Researcher: The target is YpbS, an uncharacterized protein from Bacillus subtilis. Its site is a highly charged patch of helices and adjoining loops.

The target sequence: MSEVHKAISAHSSKQHEHIKAFMRLENMRELAIEEAVAKCRNDEPYTTDAINEITEQMNQLAKKGIVPTRRLVSKEMVREYVSRM

The starting antibody Fv: VH: QVQLVQSGAEVKKPGASVKVSCKASGYINTDHFIHWVRQAPGQGLEWMGRILPKDGKAKYAPRLQDRVTMTRDTSTSTVYMELSSLRSEDTAVYYCARTRMAKPEEDNVWGQGTTVTVSS VL: DVVMTQSPLSLPVTLGQPASISCKSSQSLLTRSGTNYLNWFQQRPGQSPRRLIYKASERPSGVPDRFSGSGSGTDFTLKISRVEAEDVGVYYCMQTSYLPDTFGQGTRLEIK

Predicted starting complex, target first:
């Protein structure tokens, strides 16, 4: 009984840390997207490299747990979004 | 070096429309916004909107949205601003501008301005 | 719309002396990624405007280093360290952090 309760607590704690890692990456990705959008809107040079590095980390995390994947972002996707804003 | 050359001065009656052209020459890149800004006599600058020549999509200032249309002709590297239902308060100098900061020759480029006078 | 308020609206200055122009926005121009998209333009008599400063403090090539910009959030300043005769004109701040893009009312710089 004590060992079973320890195993359940450890599993729940691991899921919480997994979700926290995902949410941290999601926030970092959102900031990287906002930066690229702001640059594009102001006709500054921009790339989507930072966005996609974070996206790849999130997709690797998704292979190991119950969190969603995210789509890679092209420069054309950013430009298209900005031109319709 | 990039230059923006605008069409000549216009005199219009109230209720008419005006279409101002802005031709880009020199170093051409259609993936940068062209902005339109106007200045009434003795007044400050007013942003009217912007267009992306690559796809022809435009965004307008809300105050002018019902009367302004921006278009482009990529074959001639020209953008157009059309303002309809003209009023005397539309008397102004109209500028097109590229405000990109990526390269010195493309930076801070404004057309020479087009004077539009609306009088009865 | 973001309202941009300049002061002073008229600025008489003695040649060779410094000048300072304030621009305040009705809401913060600081984006979540840490950039203030605040521009300064100069319009000399009879000419088209030209950009002096972008992103609050960046100076494009070809703009003399006597022009400098500072500030963040809602409060921004354009400084001219030593005013020259060619600096006569109207100065505008403009924000491009939020649509629609908006200008301040302008500050007319004149030589005393």
């Amino acid at each position: 009984m004590s060992e079973v309760h320890k195993a359940i607590s450890a599993h729940s704690s691991k899921q919480h840390e997994h979700i926290k890692a995902f949410m941290r990456l999601e926030n970092m990705r959102e900031l990287a997207i906002e930066e690229a959008v702001a640059k594009c809107r102001n006709d500054e040079p921009y790339t989507t490299d930072a966005i996609n590095e974070i996206t790849e980390q999130m997709n690797q995390l998704a292979k190991k747990g119950i969190v969603p994947t995210r789509r890679l972002v092209s420069k054309e996707m950013v430009r298209e979004y900005v031109s319709r804003m | 070096q990039v230059q923006l050359v605008q069409s000549g001065a216009e005199v219009k009656k109230p209720g008419a429309s005006v279409k101002v052209s802005c031709k880009a020459s020199g170093y051409i890149n259609t993936d940068h916004f062209i902005h339109w800004v106007r200045q009434a006599p003795g007044q400050g600058l007013e942003w009217m909107g912007r267009i992306l020549p690559k796809d022809g999509k435009a965004k307008y200032a809300p105050r002018l949205q019902d009367r302004v249309t921006m278009t482009r002709d990529t074959s001639t590297s020209t953008v157009y601003m059309e303002l309809s239902s003209l009023r005397s308060e539309d008397t102004a100098v109209y500028y097109c501008a590229r405000t990109r900061m990526a390269k010195p020759e493309e930076d801070n480029v404004w057309g020479q301005g087009t004077t539009v006078t609306v009088s009865s | 719309d973001v309202v941009m308020t300049q002061s002073p609206l008229s600025l008489p200055v003695t040649l060779g002396q410094p000048a300072s122009i304030s621009c305040k926005s009705s809401q913060s121009l600081l984006t979540r990624s840490g950039t203030n998209y605040l521009n300064w333009f100069q319009q000399r008599p009879g000419q088209s405007p030209r950009r002096l400063i972008y992103k609050a403090s960046e100076r494009p090539s070809g703009v003399p280093d006597r022009f400098s910009g500072s500030g963040s959030g809602t409060d921004f300043t354009l400084k001219i360290s030593r005013v020259e005769a060619e600096d006569v004109g109207v100065y505008y701040c403009m924000q491009t952090s939020y649509l629609p893009d908006t200008f301040g009312q302008g500050t007319r710089l004149e030589i005393k």

Modeller: All structures and binding effects here are computed, not measured. Binder residues carry HC or LC, for heavy or light chain; all others are the target's. Numbering is sequential along each chain. Each round modifies the parent, the best design so far.

Researcher: What comes of tyrosine in place of HC His32 and histidine in place of LC Arg32?

Modeller: Predicted binding is reduced. Tyrosine still rests against Asp43, but histidine trades arginine's salt bridge with Glu34 for a hydrogen bond and no longer bonds to Asn27.

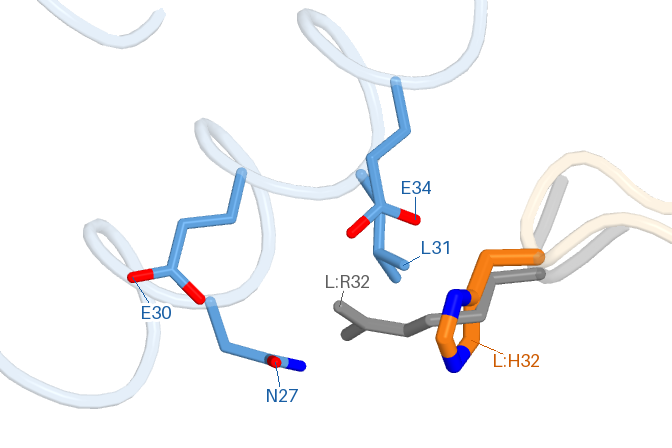
Histidine (orange) in place of LC Arg32 (gray), with target Asn27, Leu31 and Glu34 (blue). Each close-up shows one of several predicted models, with close polar atoms joined by dashes; the text counts only contacts that most of the models share.

Researcher: And alanine in place of HC Asn108, aspartate in place of LC Leu99 and phenylalanine in place of LC Asp101?

Modeller: Predicted binding is essentially unchanged. The salt bridge with Arg41 moves from LC 101 to LC 99, and phenylalanine lies against that arginine, perhaps an even exchange. HC 108 makes no lasting contact either way.

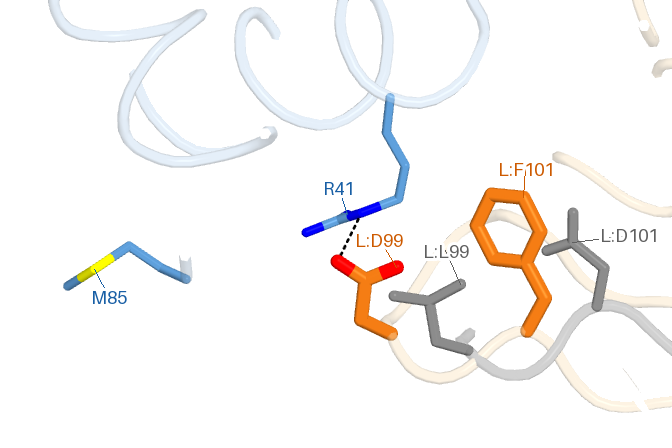
LC Asp99 and LC Phe101 with target Arg41 and Met85.

Researcher: What about tryptophan in place of HC Leu52 and lysine in place of LC Arg32?

Modeller: The predicted effect is negative. Tryptophan reaches Ser83 as well as Arg79, but HC Asp31 loses its bonds to Arg79. Lysine, although still positive, keeps neither the Glu34 salt bridge nor the Asn27 bond.

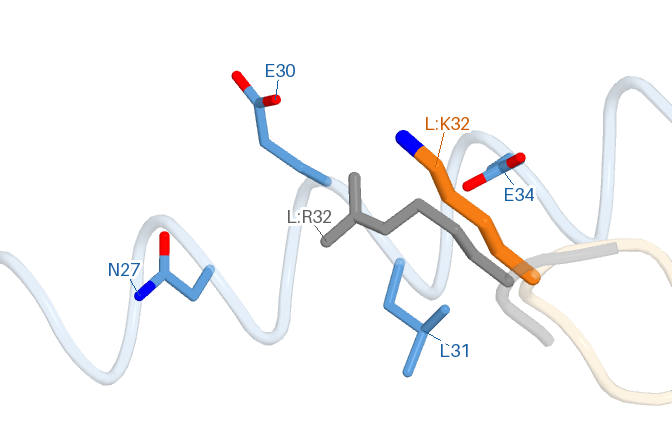
LC Lys32 with target Asn27 and Glu34.

Researcher: Lysine in place of HC His32, asparagine in place of LC Ser33 and serine in place of LC Thr96?

Modeller: Together they reduce predicted binding. Serine preserves threonine's bonds to Arg41 and Asn42, while lysine and asparagine add bonds to the target backbone. However, lysine sits near Arg79, and repulsion may outweigh those gains.

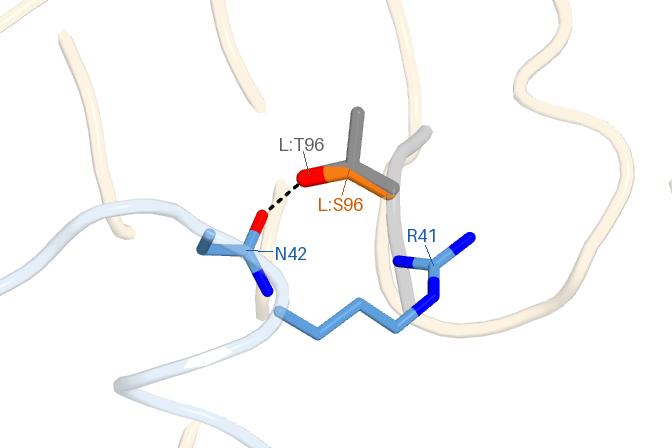
LC Ser96 with target Arg41 and Asn42.

Researcher: How about glycine in place of HC Lys57 and proline in place of LC Arg32?

Modeller: Predicted binding is improved, making this the parent. Proline gives up arginine's polar bonds but stays against Leu31 and Glu34, and glycine all but leaves Ser83. Neighbours may benefit: LC Thr31 now hydrogen-bonds to Glu35, and HC Asp55 pairs with Arg84.

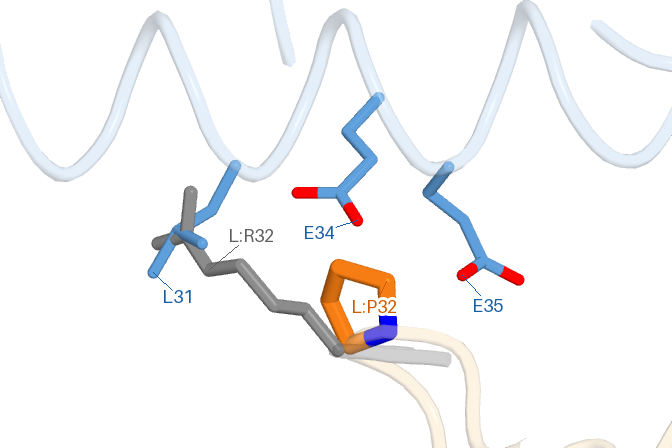
LC Pro32 with target Leu31, Glu34 and Glu35, the old binder overlaid on the new pose.

Researcher: And tryptophan in place of HC Asp31 with tyrosine in place of HC Lys59?

Modeller: The predicted effect is strongly negative. The original residues bond to Arg79 and the Met85 backbone. Losing those links may matter, but the new complex is too uncertain to interpret.

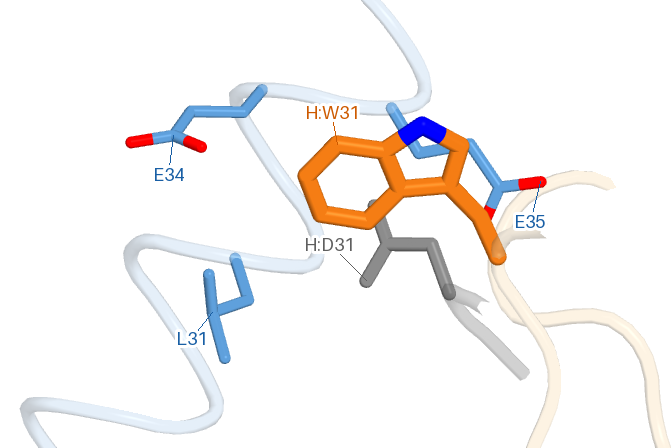
HC Trp31 with target Leu31, Glu34 and Glu35, the old binder overlaid on the new pose.

Researcher: What about phenylalanine in place of both HC Leu52 and LC Asp101?

Modeller: Predicted binding is reduced. LC Phe101 meets Arg41, which this parent's aspartate does not steadily engage. But HC Phe52 keeps Arg79 while losing Ser83, and HC Phe33 loses Arg41 and Ser83.

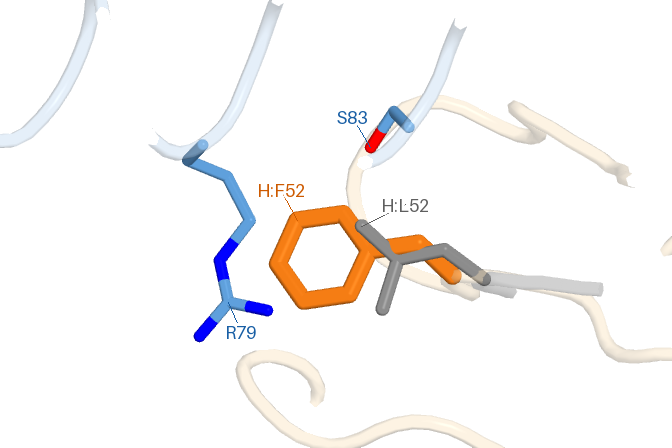
HC Phe52 with target Arg79 and Ser83.

Researcher: Those same two changes, plus arginine in place of LC Ser97?

Modeller: Predicted binding is about level with the parent, so arginine offsets the previous round's loss. It keeps serine's backbone bond to Arg41 and adds a salt bridge with Glu34, a plausible reason.

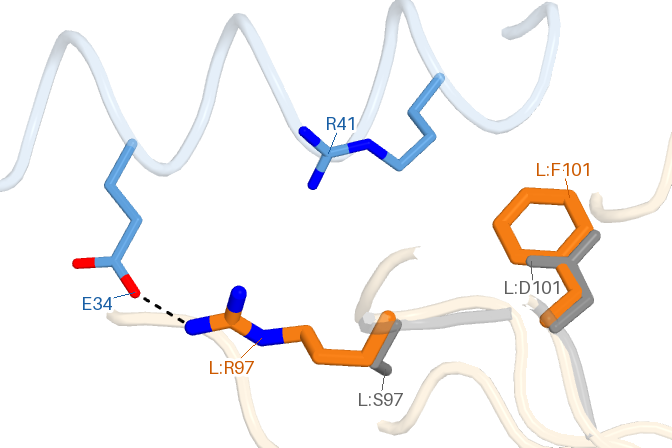
LC Arg97 and LC Phe101 with target Glu34 and Arg41.

Researcher: Tyrosine in place of HC Phe33 and lysine in place of LC Ser33?

Modeller: This pair has a negative predicted effect. Tyrosine hydrogen-bonds to Arg79 but loses phenylalanine's close fit against Arg79, Val82 and Ser83, suggesting that a hydroxyl sits poorly there. Lysine forfeits serine's side-chain bond to Glu35.

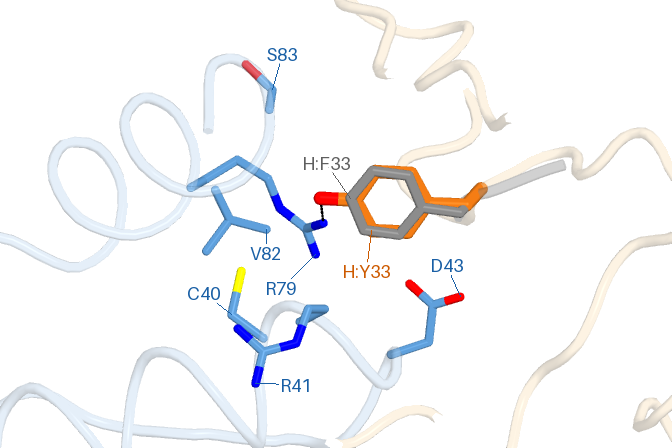
HC Tyr33 with target Arg41, Asp43, Arg79 and Val82.

Researcher: And tyrosine in place of HC Phe33, leucine in place of HC Arg50, lysine in place of LC Pro32 and asparagine in place of LC Thr96?

Modeller: Predicted binding is greatly reduced. In the parent, HC Arg50 bonds to the backbone of Val82 and Ser83, and LC Thr96 to Asn42. The variant cannot be placed reliably, so the cause stays open.

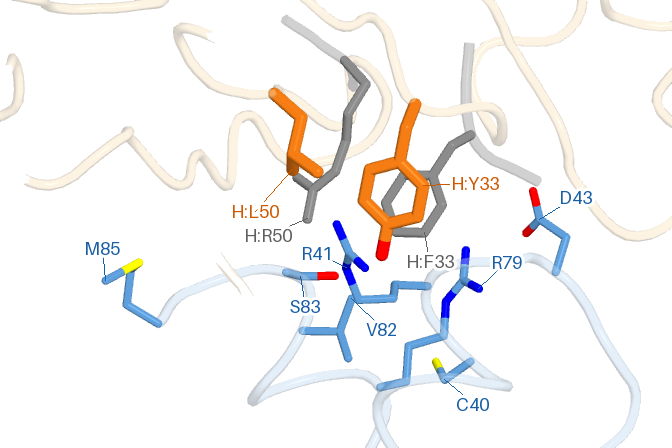
HC Tyr33 and HC Leu50 with target Arg41, Val82 and Ser83.

Researcher: What about phenylalanine in place of HC Leu52, lysine in place of HC Arg100 and arginine in place of LC Ser97?

Modeller: The predicted effect is positive, and all three carry forward. LC Arg97 again pairs with Glu34, lysine meets Asn42 where arginine had no stable partner, and phenylalanine retains leucine's contacts with Arg79 and Ser83. These apparently outweigh HC Asp31 losing its bonds to Arg79.

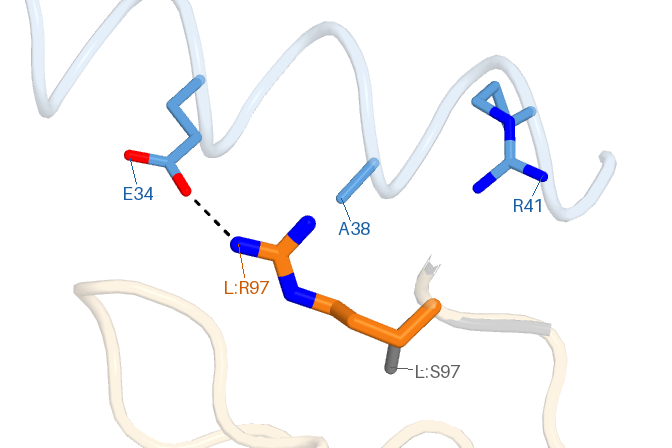
LC Arg97 with target Glu34, Ala38 and Arg41.

Researcher: Aspartate in place of each of HC Pro104, HC Asn108 and LC Leu99, with phenylalanine in place of LC Asp101?

Modeller: Predicted binding is improved, giving a new parent. Arg41 swaps its salt bridge from LC 101 to LC 99 and gains an aromatic neighbour, which suits its flat, charged group. Neither HC position holds the target, before or after. The same LC pair appears in the neutral second round, so these contacts alone do not explain the gain.

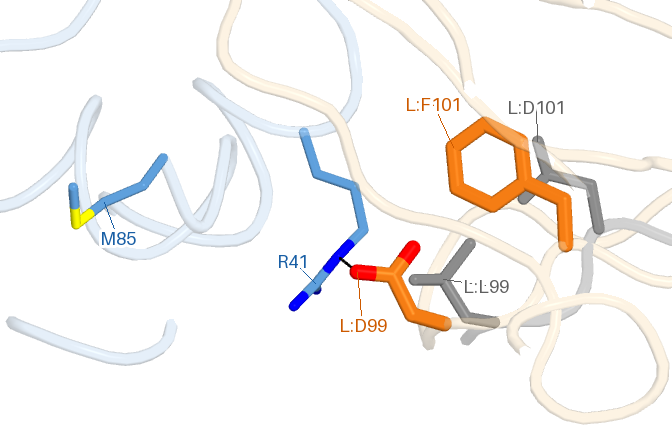
LC Asp99 and LC Phe101 with target Arg41 and Met85.

Researcher: How about tyrosine in place of both HC Phe52 and LC Phe101, asparagine in place of HC Gly57 and arginine in place of LC Pro32?

Modeller: The predicted effect is negative, despite added contacts with Ser83 and a salt bridge with Glu34. LC Tyr101 bonds to the Arg41 backbone instead of lying against that residue, and HC His32 and HC Phe33 lose their bonds to Asp43, possibly the greater cost.

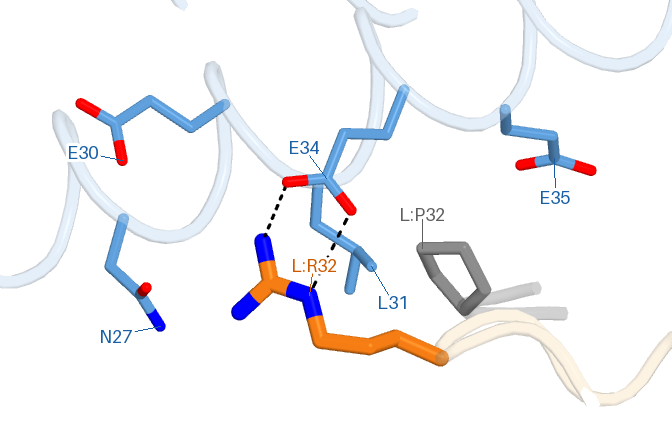
LC Arg32 with target Leu31 and Glu34.

Researcher: And serine in place of each of HC His32, HC Met101 and HC Ala102, with tyrosine in place of HC Phe52?

Modeller: Predicted binding is sharply reduced. The parent's histidine holds Asp43, and its methionine lies along Asn42 and Glu44. Weakening that grip on the loop could be responsible, but no trustworthy arrangement emerges.

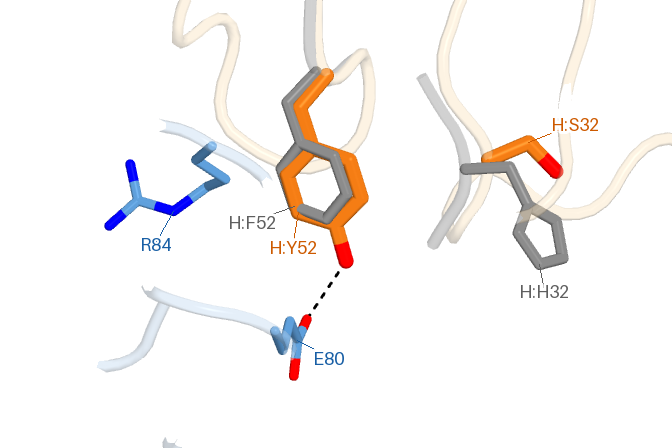
HC Tyr52 and HC Ser32 with target Glu80 and Arg84, the old binder overlaid on the new pose.

Researcher: Serine in place of both HC His32 and HC Asp107, with alanine in place of HC Met101?

Modeller: The predicted effect is roughly neutral. HC Ser32 only grazes Asp43, alanine drops methionine's contacts, and HC 107 has no steady partner either way. Those losses seem tolerable, so they probably cannot alone explain the previous round.

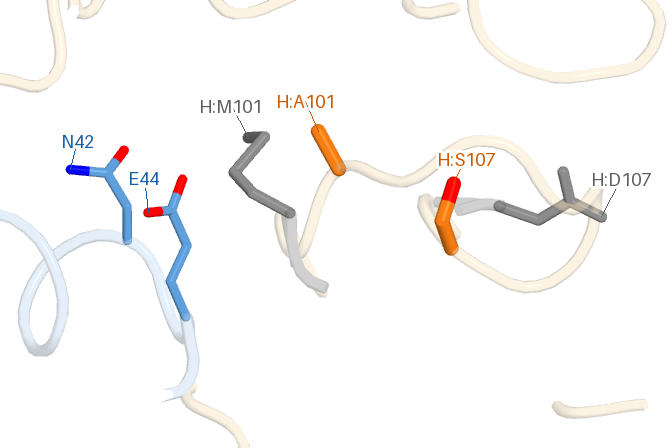
HC Ala101 and HC Ser107 with target Asn42 and Glu44.

Researcher: What about asparagine in place of HC Gly57 and leucine in place of HC Met101?

Modeller: These reduce predicted binding. Leucine still touches Asn42 and Glu44 but lacks the backbone bond to Asn42. Asparagine rests on Ser83, while HC Ala58's backbone bond shifts from Ser83 to Met85. Glycine may allow a better backbone approach.

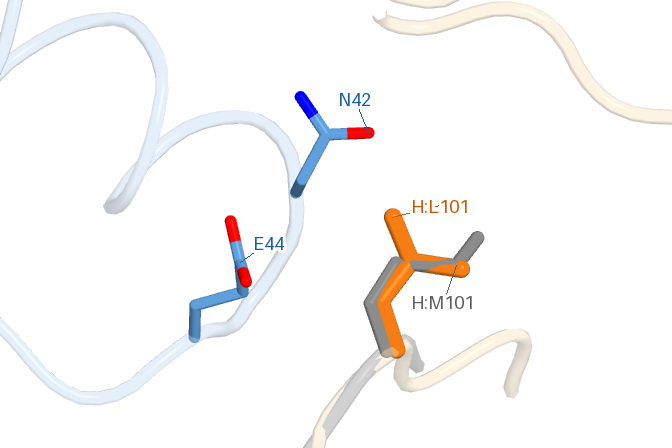
HC Leu101 with target Asn42 and Glu44.

Researcher: And glutamate in place of HC Asp31 with serine in place of HC Ala102?

Modeller: Predicted binding is about unchanged, plausibly because both positions are now peripheral. Either acid only brushes the target, and HC 102 has no persistent contact.

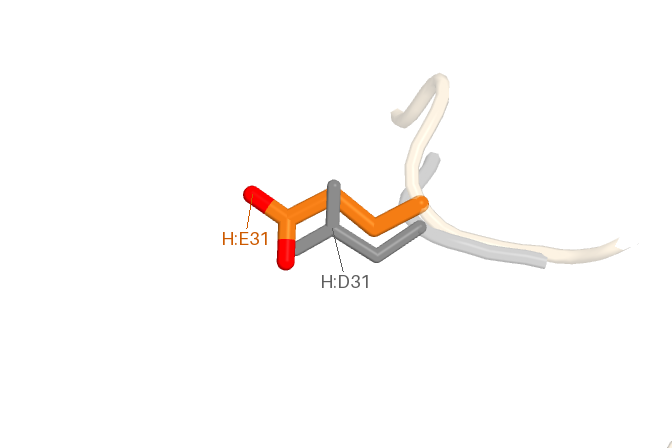
HC Glu31, with no target residue near enough to draw.

Researcher: Which design is best overall?

Modeller: The parent from round twelve, with predicted binding greatly improved over the start and a confidently modelled interface. It carries HC Phe52, HC Gly57, HC Lys100, HC Asp104 and HC Asp108, with LC Pro32, LC Arg97, LC Asp99 and LC Phe101.

Its sequence: VH: QVQLVQSGAEVKKPGASVKVSCKASGYINTDHFIHWVRQAPGQGLEWMGRIFPKDGGAKYAPRLQDRVTMTRDTSTSTVYMELSSLRSEDTAVYYCARTKMAKDEEDDVWGQGTTVTVSS VL: DVVMTQSPLSLPVTLGQPASISCKSSQSLLTPSGTNYLNWFQQRPGQSPRRLIYKASERPSGVPDRFSGSGSGTDFTLKISRVEAEDVGVYYCMQTRYDPFTFGQGTRLEIK

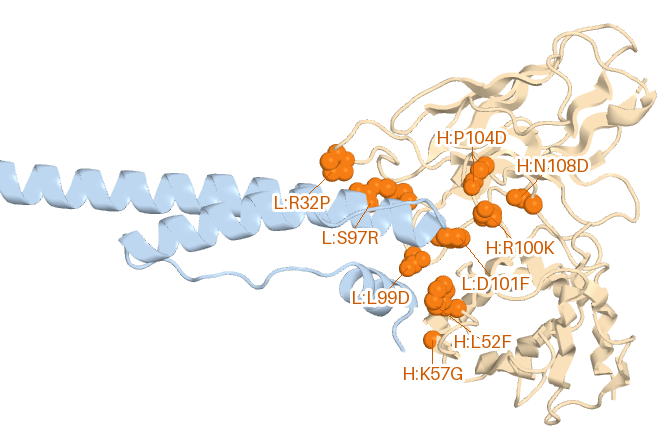
The final complex, target pale blue and binder pale orange, with changed side chains as orange spheres.

Researcher: What does this target want from a binder?

Modeller: The predictions favor arginine at LC 97 to pair with Glu34, the one change isolated by a comparison. As parts of combinations, they favor aspartate at LC 99 and phenylalanine at LC 101 around Arg41, proline at LC 32 against Leu31, phenylalanine at HC 52 against Arg79, and glycine at HC 57 beside Ser83.

They also favor keeping HC Phe33 across Asp43, Arg79 and Val82, and the hydroxyl-bearing LC Ser33, LC Tyr37 and LC Thr96 for Glu35, Glu44 and Asn42 respectively. They disfavor combinations with tyrosine at HC 33 or HC 52, asparagine at HC 57, or lysine at LC 32, even where new bonds form.